Student: What is the starting design, and how does it sit on the target?

Tutor: It is a helical minibinder of 87 residues, and the prediction finds no reliable placement for it on the target, a YcfA family protein. All structures and binding changes here are computed, not measured.

Target: MTKLPNLSGHELARALRRLGYEEDHRTGSHIILRQAASPHRRLTVPDHKEIAKGTLRAVIRQAGLTVEELLGLLE

Starting binder: MKKEELRAKLYKLMKKVGKGATEEADDIRQQIIDIVEVLLEDPDEEDGKQALDMLEFEFNELMKLRKKYKKELKKLKKDVKEYFKNQ

Modelled complex:
């Protein structure tokens, strides 16, 4: 099983741009992303220096990503 | 307000509520479900803190979305009652 990476919220949001997620706005602790094209998902990414592993799993699951796919987006 | 104006407001609002609010609310609800599942799996202290913070944020976002359409629906209901009363 592939291991989850250590990521900041900023790094995750940047990786998700490759899936068409663009920053809609942010608050002090959260970034709201929206896909510009189909399926037009809305996703909240926590803006932490390091996203906790369980929380990261939940966010990438909502994005429809496996850990392997996430790692591919990070290069 | 005239009948034709009220009918136009009705169909415009029902279309808007049916499509936009439902889809966005579904995304928020799913994210709430996923984050509550993190909390139910006995997370460590830091994961629990981040999950609770995100949960509070998503609840507030869902409430804001519902409040937005609640105001519009309340106004339409008032307009319909006024129309009927004036018949």
């Amino acid at each position: 099983m592939t291991k989850l990476p250590n990521l900041s919220g900023h790094e995750l949001a940047r990786a998700l741009r490759r899936l068409g997620y663009e920053e809609d706005h942010r608050t002090g602790s959260h970034i709201i992303l929206r896909q510009a094209a189909s399926p037009h998902r809305r996703l909240t990414v926590p803006d932490h220096k390091e996203i906790a592993k369980g929380t990261l799993r939940a966010v990438i699951r909502q994005a429809g990503l496996t850990v392997e796919e996430l790692l591919g987006l990070l290069e | 307000m005239k009948k034709e104006e009220l009918r136009a407001k009705l169909y415009k609002l029902m279309k808007k509520v049916g499509k936009g609010a439902t889809e966005e609310a579904d995304d928020i609800r799913q994210q709430i479900i996923d984050i509550v599942e993190v909390l139910l799996e006995d997370p460590d202290e830091e994961d629990g803190k981040q999950a609770l913070d995100m949960l509070e944020f998503e609840f507030n976002e869902l409430m804001k979305l519902r409040k937005k359409y609640k105001k519009e629906l309340k106004k339409l209901k008032k307009d319909v009652k006024e129309y009927f009363k004036n018949q």

Student: The first trial swaps the binder's glutamate 24 to alanine and aspartate 53 to glutamate. Would you expect a looser hold?

Tutor: No, the predicted hold is about unchanged. Helix 2 loses a negative charge and helix 3 gains a longer acid, but the binder remains unplaced. The starting design stays as the parent sequence, our best so far.

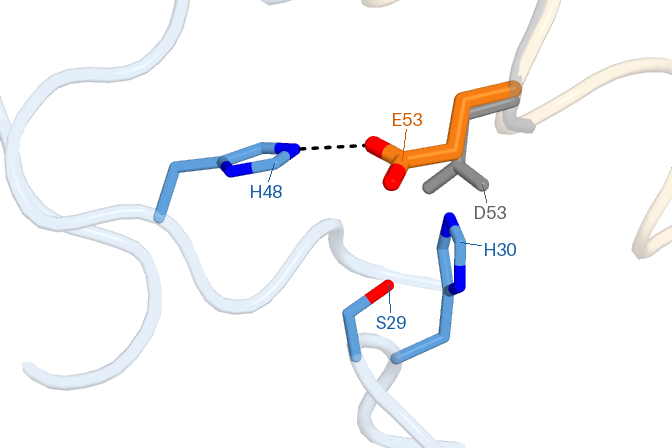
Aspartate 53 to glutamate near target Ser29, His30 and His48, with the old side chain gray, the new one orange and target residues blue. Only one of the repeated predictions is pictured each time, with dashes for its possible hydrogen bonds; the description keeps to bonds found in a majority of the models.

Student: Take isoleucine 35 to threonine with glutamate 58 to threonine. Stronger or weaker?

Tutor: Weaker, by prediction. Threonine is small and branched, and helices tend to dislike it. That could matter in helices 2 and 3, though there are no dependable contacts to check.

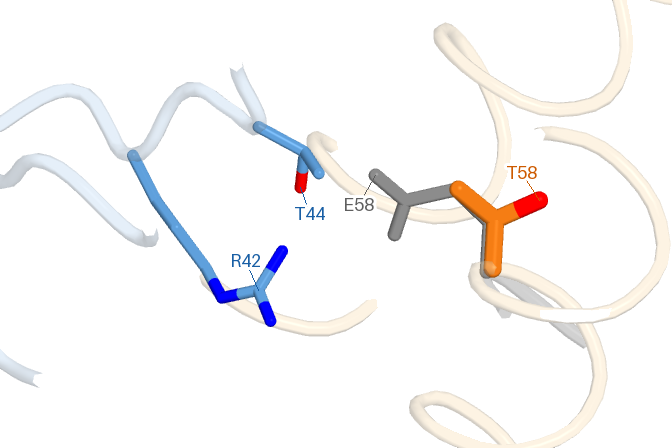
Glutamate 58 to threonine, with target Arg42 and Thr44.

Student: Are glutamine 31 to proline and phenylalanine 57 to methionine likely to make the binder stickier?

Tutor: No, likely less sticky. Proline may disrupt helix 2, and helix 3 loses an aromatic ring. Without a settled pose, the cause stays open.

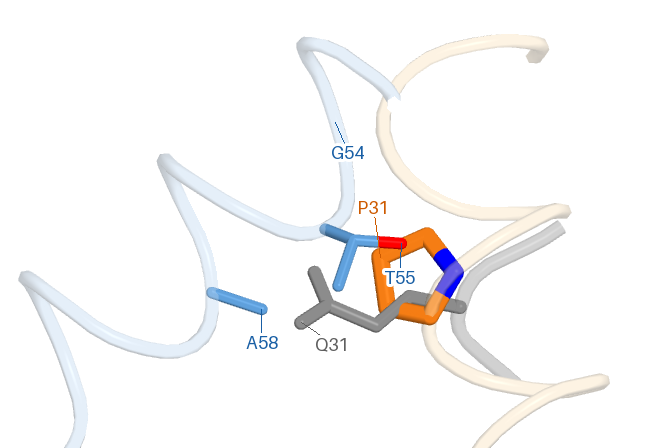
Glutamine 31 to proline near target Gly54, Thr55 and Ala58, with the old binder laid onto the new pose.

Student: Is the interaction reinforced by aspartate 47 to alanine and phenylalanine 57 to tryptophan?

Tutor: No, it is predicted to be undermined. A binder loop loses an acid and helix 3 gets a bulkier ring, but no trustworthy contacts emerge to explain it.

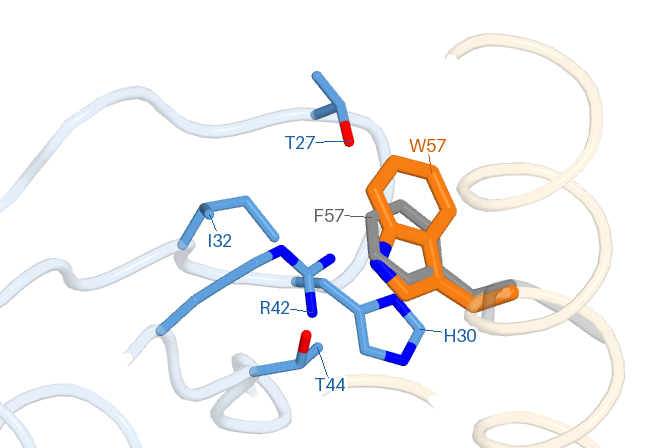
Phenylalanine 57 to tryptophan, with target Thr27, His30, Ile32, Arg42 and Thr44.

Student: Any binding penalty from aspartate 27 to tyrosine and isoleucine 28 to tyrosine?

Tutor: Yes, a predicted penalty. Two large rings replace an acid and a compact hydrophobic side chain on helix 2, and the binder still finds no definite seat.

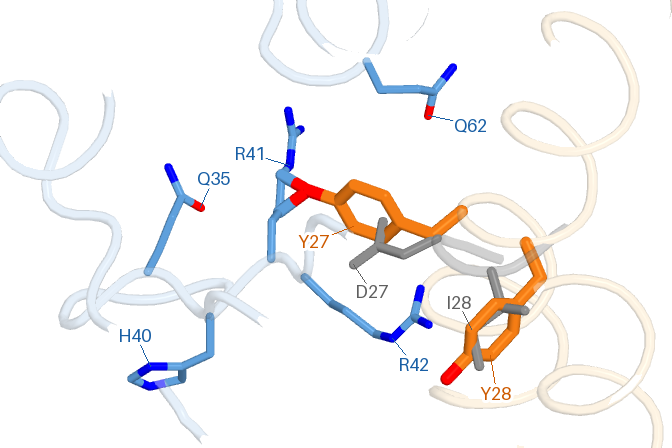
Aspartate 27 to tyrosine and isoleucine 28 to tyrosine, with target His40, Arg41, Arg42 and Gln62.

Student: With aspartate 47 to asparagine and glutamine 50 to leucine, does the variant retain, exceed or fall short of the parent sequence's binding?

Tutor: It is predicted to fall short. The loop loses a charge, and helix 3 loses a side chain that can form hydrogen bonds. The placement remains too uncertain to blame either.

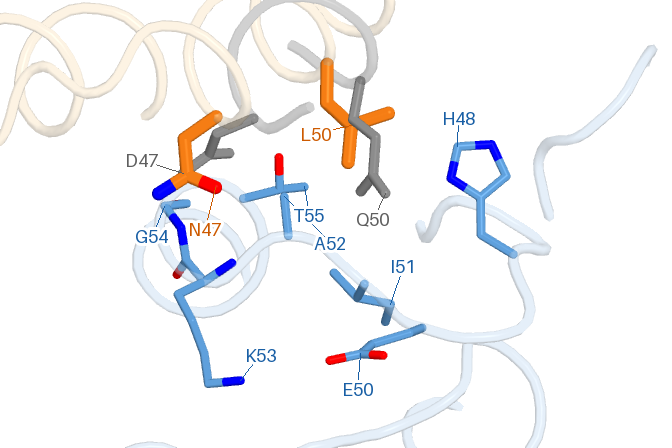
Aspartate 47 to asparagine and glutamine 50 to leucine, with target His48 and Glu50 through Thr55.

Student: Would glutamate 24 to histidine and isoleucine 28 to arginine loosen the hold?

Tutor: Yes, the modelled hold loosens. Helix 2 becomes more positive, which might suit an arginine-rich target poorly, but that is conjecture without a firm pose.

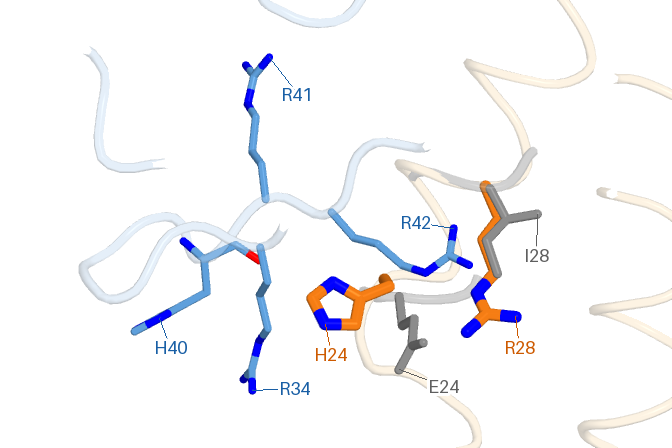
Glutamate 24 to histidine and isoleucine 28 to arginine, with target Arg34, His40, Arg41 and Arg42.

Student: And glutamine 50 to leucine with glutamate 61 to tyrosine: stronger or weaker?

Tutor: Predicted weaker. Both swaps make helix 3 less polar, and the binder is still adrift. Leu50 has now appeared in two losing pairs, though never alone. None of the swaps so far carries forward.

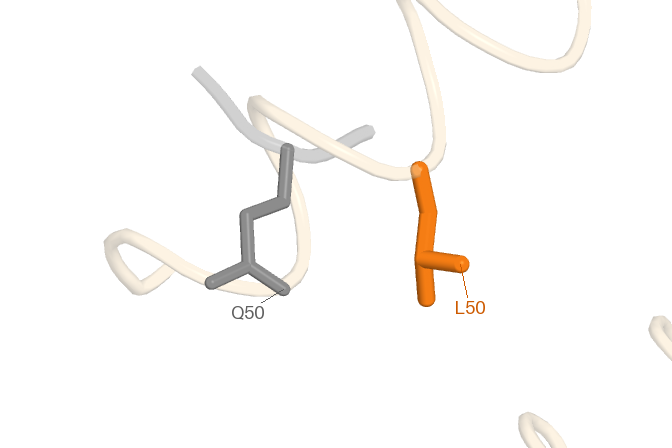
Glutamine 50 to leucine, with the old binder laid onto the new pose and no target residue close enough to draw.

Student: Are glutamate 24 to aspartate and glutamate 58 to glutamine likely to make it stickier?

Tutor: Yes, likely stickier, and a credible pose now appears. On helix 2, Asp24 forms a salt bridge with target Arg34 and rests against target Arg42. On helix 3, Gln58 touches target Thr44 and hydrogen bonds to it. An acid suits those arginines, and a neutral amide suits a threonine's hydroxyl, but I can't divide the credit. Both swaps enter the parent sequence.

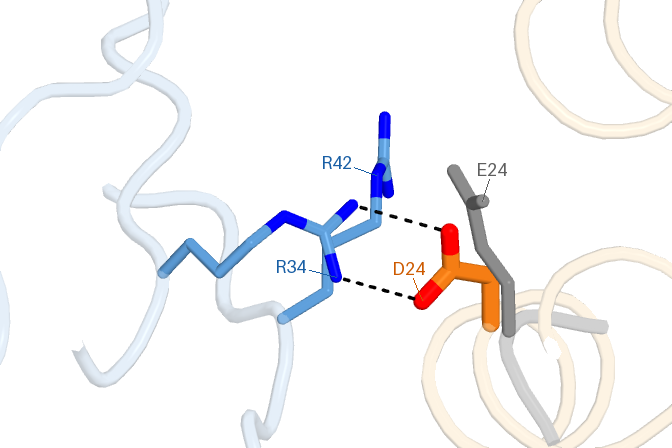
Glutamate 24 to aspartate, with target Arg34 and Arg42.

Student: Do aspartate 47 to leucine and glutamate 61 to aspartate reinforce the interaction?

Tutor: No, the prediction has it badly undermined, and the pose is lost. In the parent sequence, Asp47 lies against target Ala52 and hydrogen bonds to the backbone of target Gly54, while Glu61 forms a salt bridge with target Arg42. Leucine's side chain cannot make that hydrogen bond, and the shorter Asp61 may not reach the arginine.

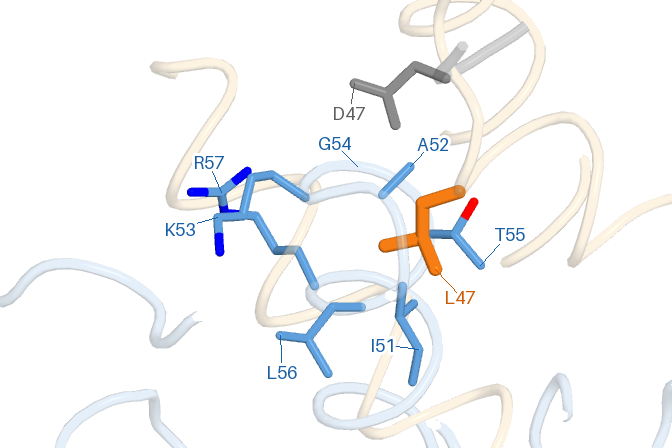
Aspartate 47 to leucine near target Ile51 through Arg57, with the variant laid onto the earlier design's pose.

Student: Any penalty from lysine 19 to glutamine and glutamate 61 to leucine?

Tutor: Yes, a computed penalty, and again the placement becomes unreliable. Lys19, in a loop, only grazes target His40, whereas Leu61 gives up the charge that pairs with target Arg42. That makes position 61 the likelier cause, though it isn't isolated.

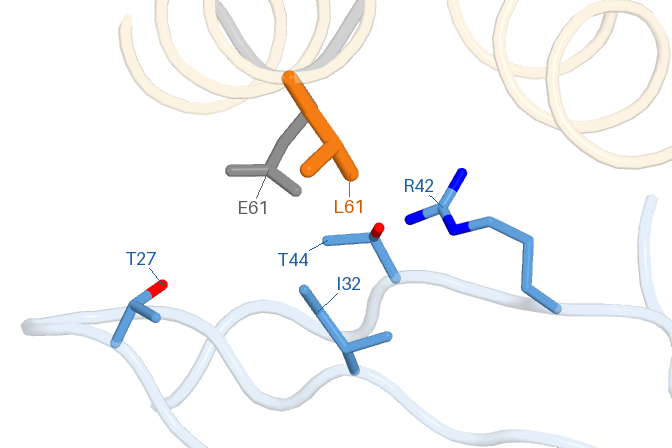
Glutamate 61 to leucine, with target Thr27, Ile32, Arg42 and Thr44.

Student: Does aspartate 24 to glutamate, with aspartate 47 to asparagine, retain, exceed or fall short of the parent sequence's binding?

Tutor: It roughly retains the predicted binding. Glu24 keeps the bridge to target Arg34 and adds one to target Arg42. Asn47 stays against target Ala52 but loses the backbone hydrogen bond. Either acid seems workable at 24, hinting that Gln58 mattered in the earlier gain. The parent sequence stands.

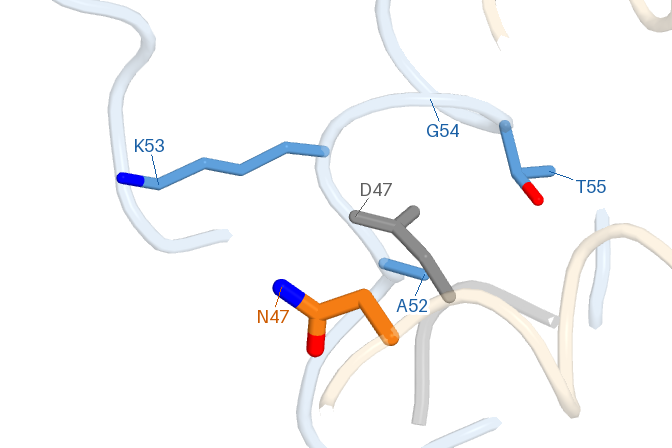
Aspartate 47 to asparagine, with target Ala52, Lys53, Gly54 and Thr55.

Student: Would you expect glutamine 31 to asparagine and phenylalanine 57 to proline to loosen the hold?

Tutor: Yes, the predicted hold loosens sharply, leaving no dependable pose. Gln31 lies against target Leu43, Thr44 and Gln62 and hydrogen bonds to that threonine's backbone, which asparagine may be too short to do. Phe57 covers target Thr27, His30, Ile32 and Thr44 on the strands. Proline removes that ring and probably distorts helix 3.

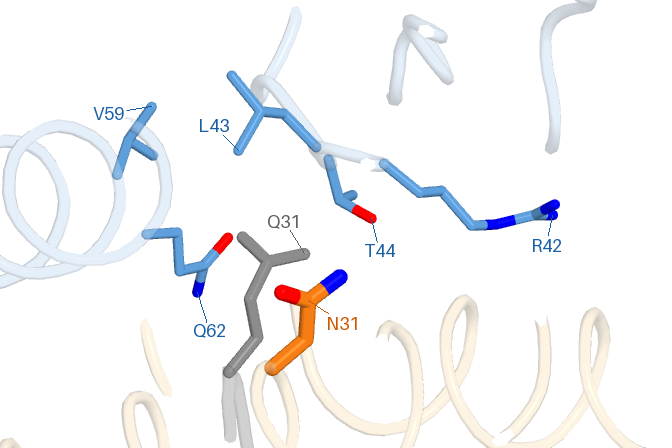
Glutamine 31 to asparagine, with target Arg42, Leu43, Thr44, Val59 and Gln62.

Student: Aspartate 47 to methionine with glutamine 50 to threonine: stronger or weaker?

Tutor: Neither; the predictions are about equal. Met47 makes no lasting contact. Gln50's hydrogen bonds to the backbone of target Glu50 and Ala52 go, while Thr50 nestles against target Pro46, His48 and Thr55. Binder Val38 also gains contact with target Arg57 and Ala58, perhaps compensating. So Asp47 looks dispensable here, but neither swap is kept.

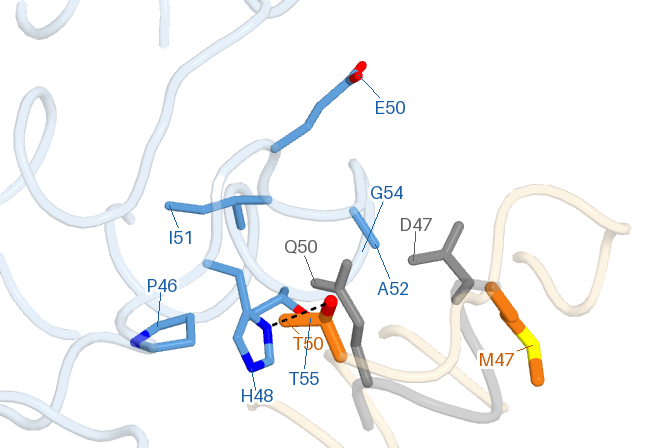
Glutamine 50 to threonine and aspartate 47 to methionine, with target Pro46, His48, Ala52, Gly54 and Thr55.

Student: Are isoleucine 35 to leucine and methionine 54 to phenylalanine likely to make the binder stickier?

Tutor: Yes, likely much stickier. On helix 3, Phe54 keeps methionine's contacts with target His30, Thr44 and Pro46 and also reaches target Thr55 and Val59. On helix 2, Ile35 touches target Thr55, whereas Leu35 meets target Ala58. The pair plausibly fills the space between the target's strand and helix better, even though binder Asp34 loses a salt bridge with target Arg61. Both swaps join the parent sequence.

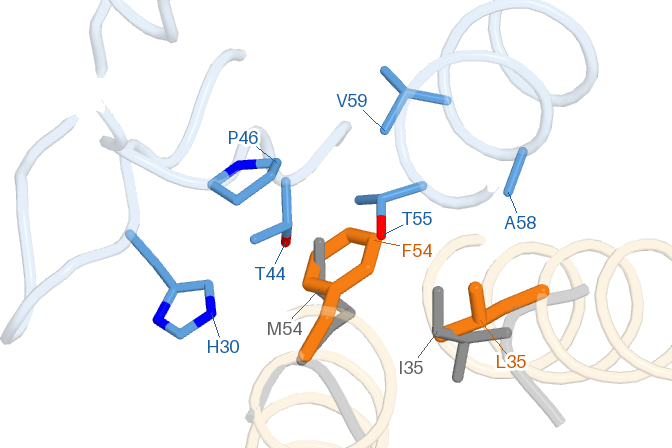
Methionine 54 to phenylalanine and isoleucine 35 to leucine, with target His30, Thr44, Pro46, Thr55, Ala58 and Val59.

Student: Is the interaction reinforced by aspartate 24 to threonine and leucine 35 to isoleucine?

Tutor: No, it is predicted to be severely undermined. Thr24 loses the bridge to target Arg34 and has no stable contact, while Ile35 meets target Gly54 instead of Ala58. The binder shifts, and its Asp27 loses a salt bridge with target Arg41 and a hydrogen bond to the backbone of target Arg42. Either swap could be responsible, so both are dropped.

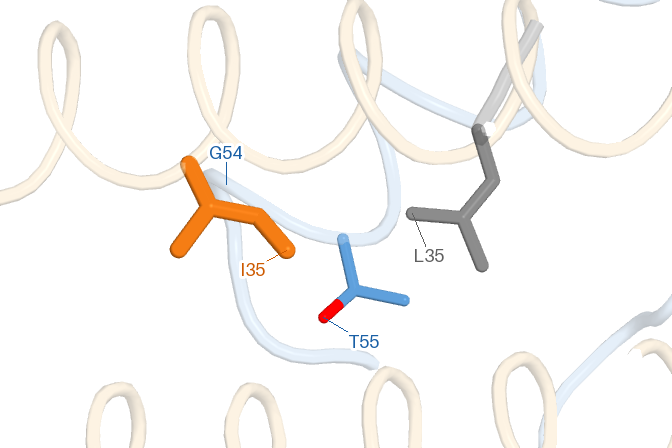
Leucine 35 to isoleucine near target Gly54 and Thr55, with the old binder laid onto the new pose.

Student: Any penalty from glutamate 23 to leucine and aspartate 34 to asparagine?

Tutor: None; it's a predicted bonus. Both sit on helix 2. Glu23 only brushes target Pro39, and Leu23 brushes that and target Arg41. Asn34 stays against target Arg61 and adds a hydrogen bond to target Gln62, as does the backbone of binder Asp27. Since Asp34 has already lost its salt bridge, an amide may serve better there, though the pair shares the credit. Both carry forward.

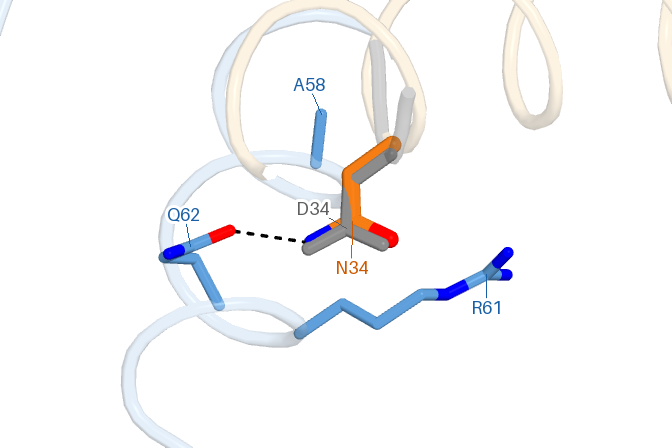
Aspartate 34 to asparagine, with target Ala58, Arg61 and Gln62.

Student: Which design comes out best overall?

Tutor: That one, with Leu23, Asp24, Asn34, Leu35, Phe54 and Gln58. It has a confident modelled interface and is predicted to bind far better than the start.

Best design: MKKEELRAKLYKLMKKVGKGATLDADDIRQQIINLVEVLLEDPDEEDGKQALDFLEFQFNELMKLRKKYKKELKKLKKDVKEYFKNQ

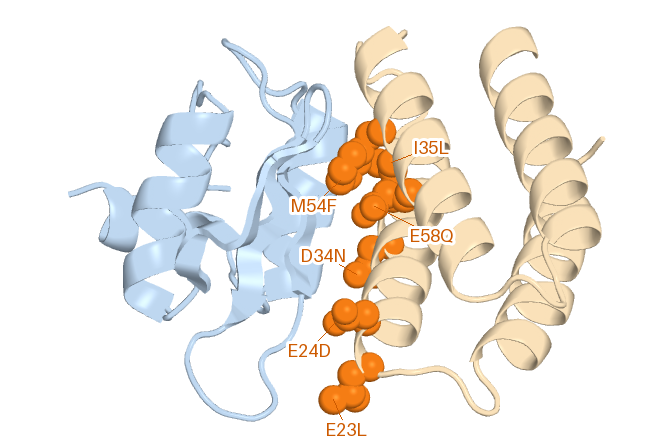
The whole final complex, with the target pale blue, the binder pale orange and side chains that differ from the start as orange spheres.

Student: So what does this target want from a binder?

Tutor: The predictions favor a hydrophobic center. Binder Phe54 spans the target's strand and helix, Phe57 covers the strands around target Ile32, and Leu35 and Val38 lie against target Ala58.

Around that, they favor acids facing the target's arginines: aspartate or glutamate at 24 for Arg34, Asp27 for Arg41, Glu41 for Arg61 and Glu61 for Arg42. Binder amides supply hydrogen bonds, with Gln31 and Gln58 at target Thr44 and Asn34 at target Gln62. Binder positions 47 and 50 tolerate some substitutions.

They disfavor proline in the binding helices, losing the acid at 24 in the docked binder, shortening or neutralizing Glu61, and replacing Gln31 or Phe57. Because every swap comes in a pair, each of these preferences is an inference.